Student: The target is a PqqD family protein from Sphingomonadales, possibly just one domain of it: MKQIANDRKITKSGNHVETLVDDEIVLMHIDSGKFFSLSETSRRMWELLGEHDTLPSLVDAMAAEYEVKRGQCEAELTSVLLDLQERTLVTVS

The starting design is a 93-residue minibinder: QRLSEEERRRGGVEEYTFRELLKKVPKRVEFMKALIRLLEEVVKSPRFPEFKEFALRIARELKEAIEGIPDPEIKEELSAEIDELIESIEASQ

Structure prediction before any mutation:
């Protein structure tokens, strides 16, 4: 099972341009030209990455805001972040 | 409000081609204007030479989509904008 170590820094890669369309963030990946939309919780996580750069910090903020159990939040955020890393929209260092 | 089952399984991150995204956005003209602005930012990027052919491909797809706009005044306005953008991309190094 893929994981993100708690002490790794998670940052936006800068390989994209973004704009807001109908309350969703639309990202265009510069290298591939693919488009991604982030809605609801994924959009909020993306906004919070500017303030939180580790998995535990991001999980704390999201779980508190959405009033969900930390374990479930951590699993869902880990899945989304690994997906974004594979697409080179975030870096984990 | 509620995520589709497909969006839920991907955690609220959805990947699209240009054509797929255009079909899903409710305000297509606003999206096309936003995309013109996004491509203008790509042209200004220090990495633009790497993206020249991609930017041209997307701009030409956008030009074709603009031709389908029913309102002739909006079509002419956006056609002029996209033609200028294509010229800018072709002229840039």
């Amino acid at each position: 099972m893929k994981q993100i170590a708690n002490d790794r820094k998670i940052t936006k890669s800068g390989n994209h341009v973004e704009t807001l369309v109908d309350d969703e963030i639309v990202l265009m990946h510069i290298d591939s030209g693919k488009f991604f939309s982030l809605s609801e919780t994924s959009r909020r996580m993306w906004e919070l990455l500017g303030e939180h750069d580790t998995l535990p910090s991001l999980v704390d903020a999201m779980a508190a805001e959405y009033e969900v159990k930390r374990g479930q939040c951590e699993a869902e955020l880990t899945s989304v972040l690994l997906d974004l890393q594979e697409r080179t929209l975030v870096t984990v260092s | 409000q509620r995520l589709s089952e497909e969006e839920r399984r991907r955690g609220g991150v959805e990947e699209y081609t240009f054509r797929e995204l255009l079909k899903k956005v409710p305000k297509r003209v606003e999206f096309m204007k936003a995309l013109i602005r996004l491509l203008e930012e790509v042209v200004k990027s220090p990495r633009f030479p790497e993206f020249k052919e991609f930017a041209l491909r997307i701009a030409r797809e956008l030009k074709e989509a603009i031709e389908g706009i029913p309102d002739p005044e909006i079509k002419e306005e956006l056609s002029a904008e996209i033609d200028e953008l294509i010229e800018s991309i072709e002229a840039s190094q």

Where do they meet?

Tutor: Binder residues 13 to 16 form a strand that pairs with the target's strand at Phe35 and Ser37. Binder helices cover the neighbouring target surface, including Val17, Met28 and Phe35. All structures and binding changes here are a model's predictions, not observations. Each variant changes the binder and is compared with the best design so far, the incumbent.

Student: What happens with Gly11Ala and Leu21Glu?

Tutor: Predicted affinity is lower. Gly11 has a backbone hydrogen bond to target Ser42, and Leu21 rests on target Phe35. A charge beside that ring may be costly, but the variant's pose is too uncertain to tell.

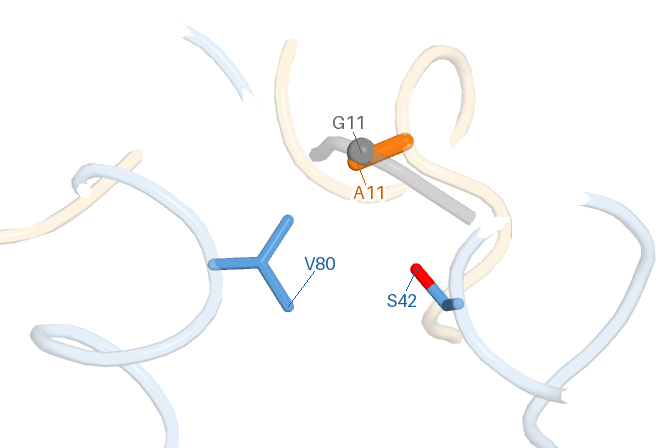
Gly11Ala near Ser42 and Val80, with the old side chain gray, the new one orange and target residues blue. The close-ups each come from a single predicted structure, whose polar contacts are dashed; the text counts only contacts that most of the models share.

Student: And Gly12Asn with Pro26Arg?

Tutor: Predicted affinity is about the same. Loop residue 12 goes from grazing the target to hydrogen bonding with its Ser39 and Thr41, while Arg26 finds no steady partner. The added bonds bring no net gain.

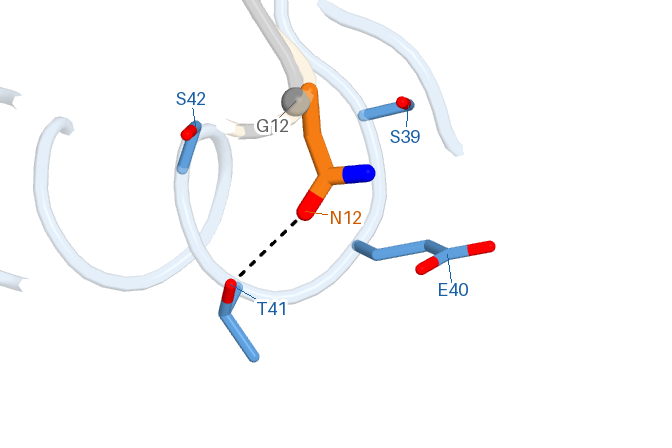
Gly12Asn beside target Ser39, Glu40, Thr41 and Ser42.

Student: Glu7Tyr and Arg47His?

Tutor: These leave predicted affinity essentially unchanged. Neither residue at 7 holds on to the target, and His47 gives up only a faint touch on target Asn15.

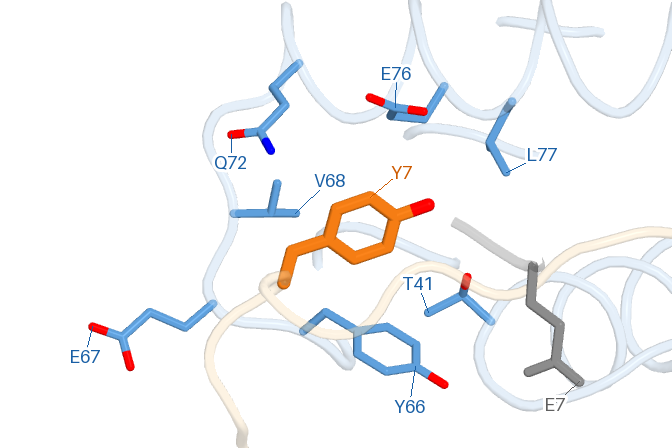
Glu7Tyr near target Thr41, Tyr66 and Glu76, with the old binder overlaid on the new pose.

Student: What about Leu35His and Leu38Arg, in the third helix?

Tutor: Again, predicted affinity holds level. Residue 35 moves from the target's Phe35 to its Thr19 and Met28. Leu38 lies against target Val17, Glu18 and Thr19; arginine keeps Val17 and hydrogen bonds to the Glu18 backbone, perhaps offsetting lost packing.

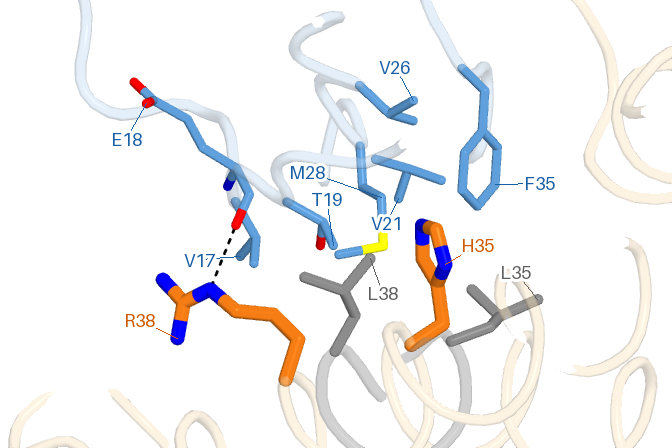
Leu38Arg and Leu35His by target Val17, Glu18, Thr19, Met28 and Phe35.

Student: Gly11Asn with Phe31Glu?

Tutor: Predicted affinity is much higher, making this the incumbent. The changed residues explain little: Asn11 only brushes target Ser42 and Val80, and Glu31 sits closer against target Val21 than phenylalanine does, but near the like charge of Asp22. Binder Leu21, Val25 and Leu38 gain hydrophobic contacts, so better overall seating may contribute.

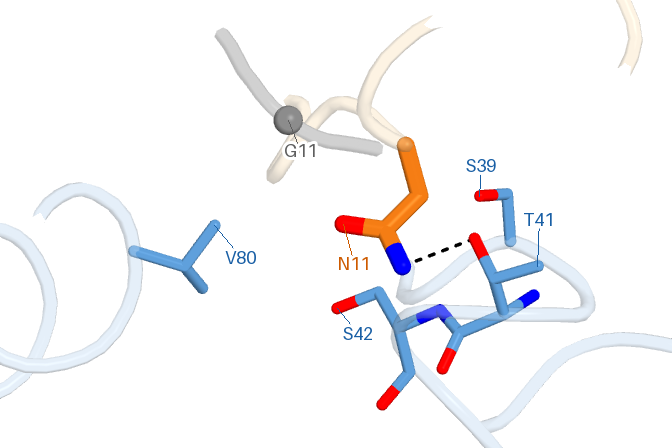
Gly11Asn near target Ser39, Thr41, Ser42 and Val80.

Student: Phe51Asn and Phe54Arg?

Tutor: The pair gives much higher predicted affinity and is carried forward. Asn51 keeps the contact with target Ile30 and adds a hydrogen bond to Asp31. Arg54 still covers target Met28 and Gly33, trades Phe35 for Ser32, and bonds to the Asp31 backbone. This polar edge seems to suit side chains that both pack and donate hydrogen bonds, as phenylalanine cannot.

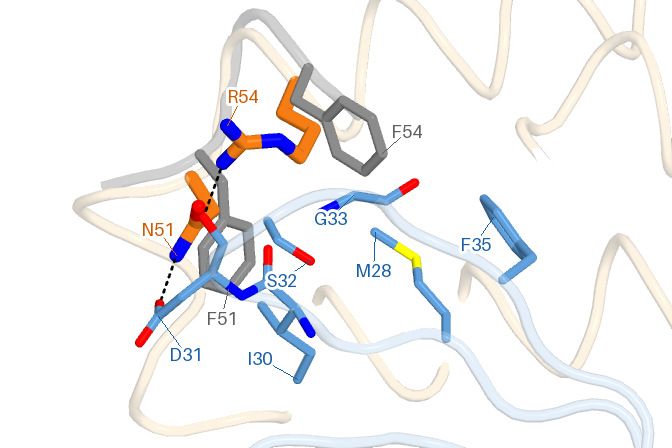
Phe54Arg and Phe51Asn around target Met28, Ile30, Asp31, Ser32 and Gly33.

Student: Gln1Glu and Asn11Gln?

Tutor: Predicted affinity hardly moves. Residue 1 has little contact either way. In the current incumbent, Asn11 hydrogen bonds to target Ser42 and Ser79 and touches Val80. The longer glutamine loses only the Ser79 bond, which may therefore matter little.

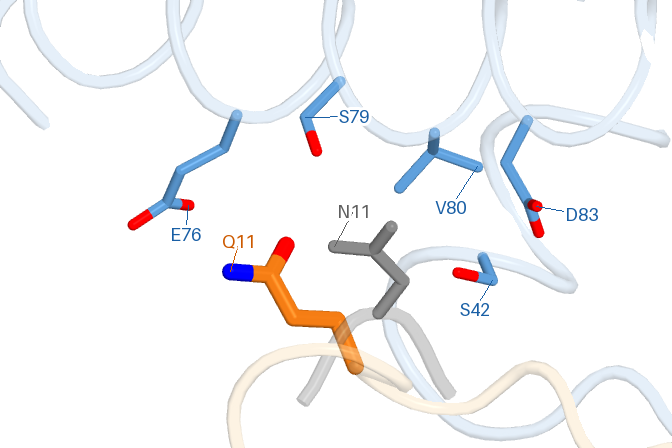
Asn11Gln among target Ser42, Ser79 and Val80.

Student: Glu41Gln with Arg47Tyr?

Tutor: Predicted affinity is higher, and this becomes the incumbent. Gln41 stays on target Val17 and adds a hydrogen bond to the Glu18 backbone. Tyr47 gives up arginine's salt bridge with target Asp31 but spreads across Gly14, Asn15, Ile30 and Asp31. Either the new bond or the ring's broad contact could be responsible.

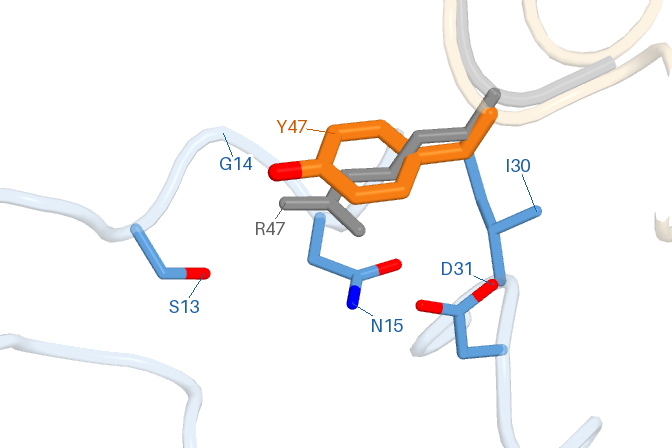
Arg47Tyr against target Gly14, Asn15, Ile30 and Asp31.

Student: Leu38Val and Arg54Ser?

Tutor: Predicted affinity is far lower. Val38 picks up target Met28 but loses Glu18 and Phe35. Ser54 scarcely reaches target Gly33, forfeiting arginine's packing and hydrogen bond. Both side chains are probably too short.

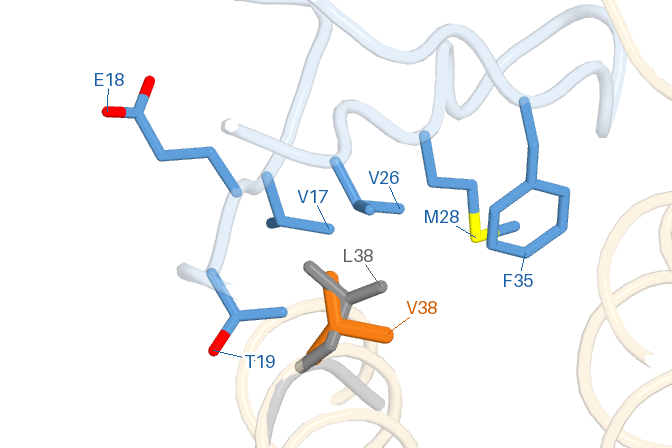
Leu38Val by target Val17, Thr19, Met28 and Phe35.

Student: Arg2Leu and Phe18Met?

Tutor: There is no clear difference in predicted affinity. Residue 2 leaves target Glu86 for a patch including Met62, Tyr66 and Leu77, while Met18 replaces phenylalanine against target Phe35. Backbone bonds to target Ser37 and Ser39 disappear, possibly cancelling the new packing.

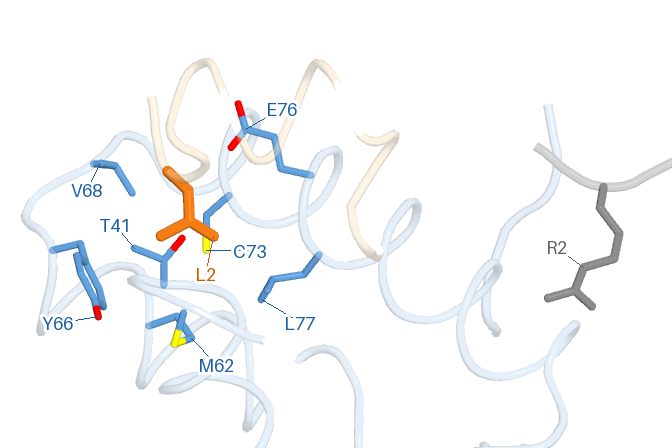
Arg2Leu near target Met62, Tyr66 and Leu77, with the old binder overlaid on the new pose.

Student: Glu31Gln and Tyr47Glu?

Tutor: Here predicted affinity is lower. Gln31 turns a like-charge encounter with target Asp22 into a hydrogen bond, which looks helpful. But Glu47 retains only Ile30 of tyrosine's partners and puts an acid in the vicinity of target Asp31, the likelier cost.

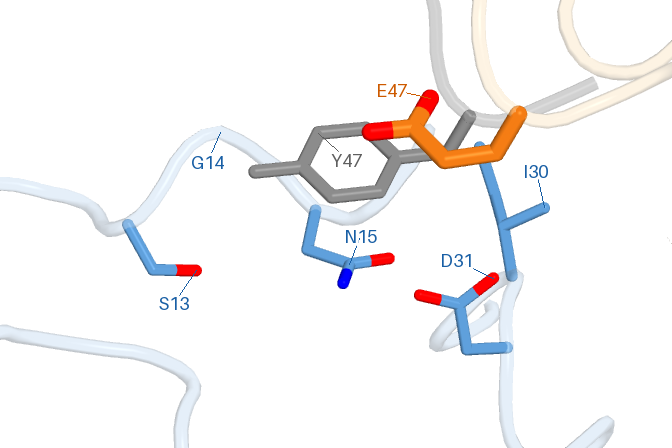
Tyr47Glu near target Gly14, Asn15, Ile30 and Asp31.

Student: Leu39Met with Ile58Lys?

Tutor: Predicted affinity ends up much lower. Residue 39 only skims target Met28 in both forms. Lys58 keeps isoleucine's contacts with target Met28 and Phe35 and adds Gly33, but probably pays for bringing a charge onto that greasy surface. Binder Val42 also loses some packing.

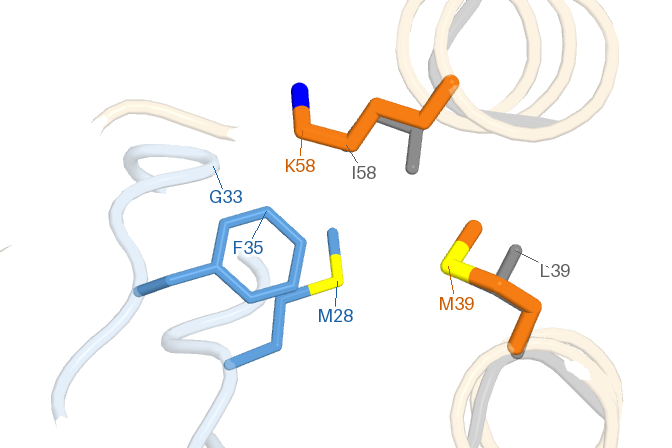
Ile58Lys and Leu39Met beside target Met28, Gly33 and Phe35.

Student: Arg2Glu and Leu38Phe?

Tutor: They make predicted affinity far lower. Glu2 replaces arginine's contact with target Glu86 with a like-charge pairing. Phe38 adds target Val26, Leu27 and Met28 to leucine's partners, but binder Leu21 comes off target Phe35. Repulsion, crowding or both may be at work.

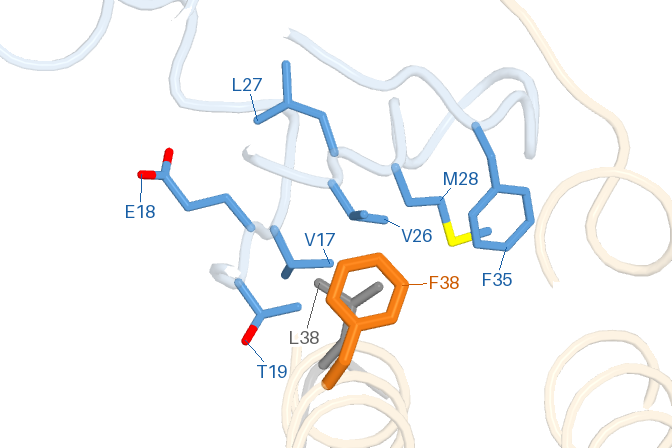
Leu38Phe among target Val17, Thr19, Val26, Met28 and Phe35.

Student: Val13Ile and Val42Ala?

Tutor: Predicted affinity is lower. Ile13 keeps target Leu38 and Leu84 and adds Asp83. Ala42 can hardly reach target Val17, Met28 and Ile30, which valine covers, and binder residues 51, 54 and 58 each lose a contact. That suggests Val42 supports its neighbours.

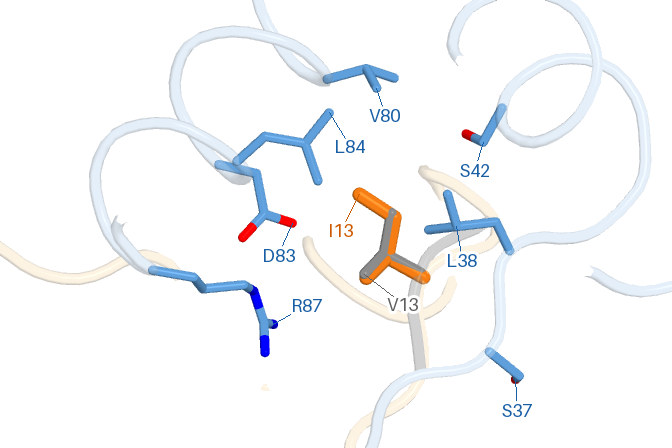
Val13Ile against target Leu38, Asp83 and Leu84.

Student: Tyr16Phe with Leu38Tyr?

Tutor: The result is much lower predicted affinity. Phe16 preserves the strand pairing and adds packing on target residues 35 to 37. Tyr38 leaves target Glu18 and Thr19 for Met28, His29 and Ile30, bonding to the His29 backbone. Binder Glu15 loses its salt bridge to target Lys34, and two contacts with target Val21 vanish, so the ring may be displacing the binder.

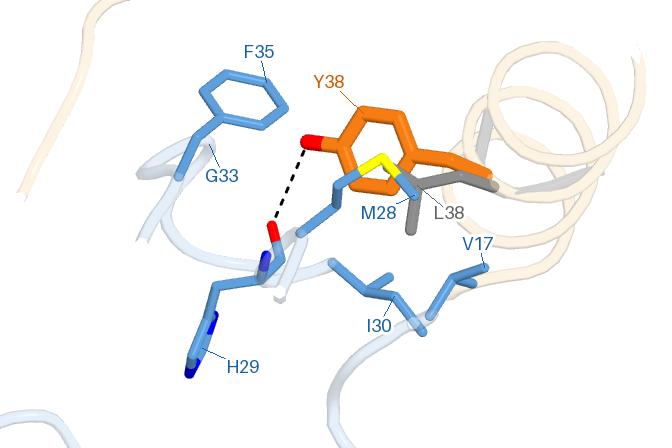
Leu38Tyr near target Met28, His29 and Ile30, with the old binder overlaid on the new pose.

Student: Arg2Gln and Ser45Trp?

Tutor: Predicted affinity comes out lower. Gln2 still touches target Glu86, without the positive charge. Where serine just grazes target Ile30, Trp45 covers it along with residues 15 to 17. However, binder Val42 and Tyr47 lose contacts there, suggesting that tryptophan competes with them for space.

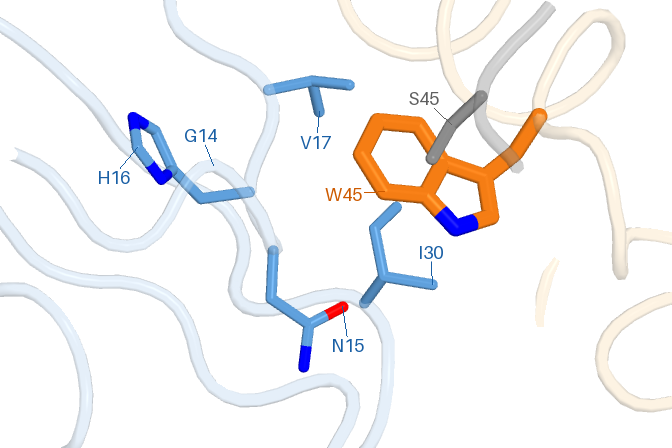
Ser45Trp over target Asn15, His16, Val17 and Ile30.

Student: Which design is best overall?

Tutor: The one carrying Gly11Asn, Phe31Glu, Glu41Gln, Arg47Tyr, Phe51Asn and Phe54Arg. Its predicted affinity is much higher than the starting design's, and its interface is confidently modelled. The sequence is: QRLSEEERRRNGVEEYTFRELLKKVPKRVEEMKALIRLLEQVVKSPYFPENKERALRIARELKEAIEGIPDPEIKEELSAEIDELIESIEASQ

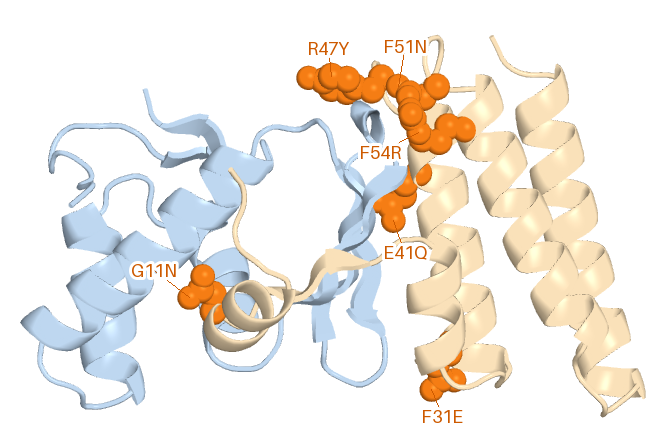
The final complex, with the target pale blue, the binder pale orange and side chains that differ from the start as orange spheres.

Student: So what does this target want from a binder?

Tutor: The changes come in pairs, so individual preferences are inferences. The predictions favor a binder strand paired with target Phe35 and Ser37, with Glu15 bridging to target Lys34 and Arg87. They favor moderate hydrophobic side chains over target Val17, Met28 and Phe35: Leu21, Leu38, Val42 and Ile58. Around that core, they favor Tyr47 lying across the target's Gly14 and Asn15, and hydrogen bond donors, with Gln41 facing target Glu18, and Asn51 and Arg54 facing target Asp31. Asn11 and Glu31 are worth keeping together, though their benefit is not well explained.

The predictions argue against shortening the side chains at 38, 42 or 54, bulky rings at 38 or 45, charges at 21 or 58, and acids at 2 or 47. Extra contacts at one position are no guarantee of higher predicted affinity, especially when its neighbours lose theirs.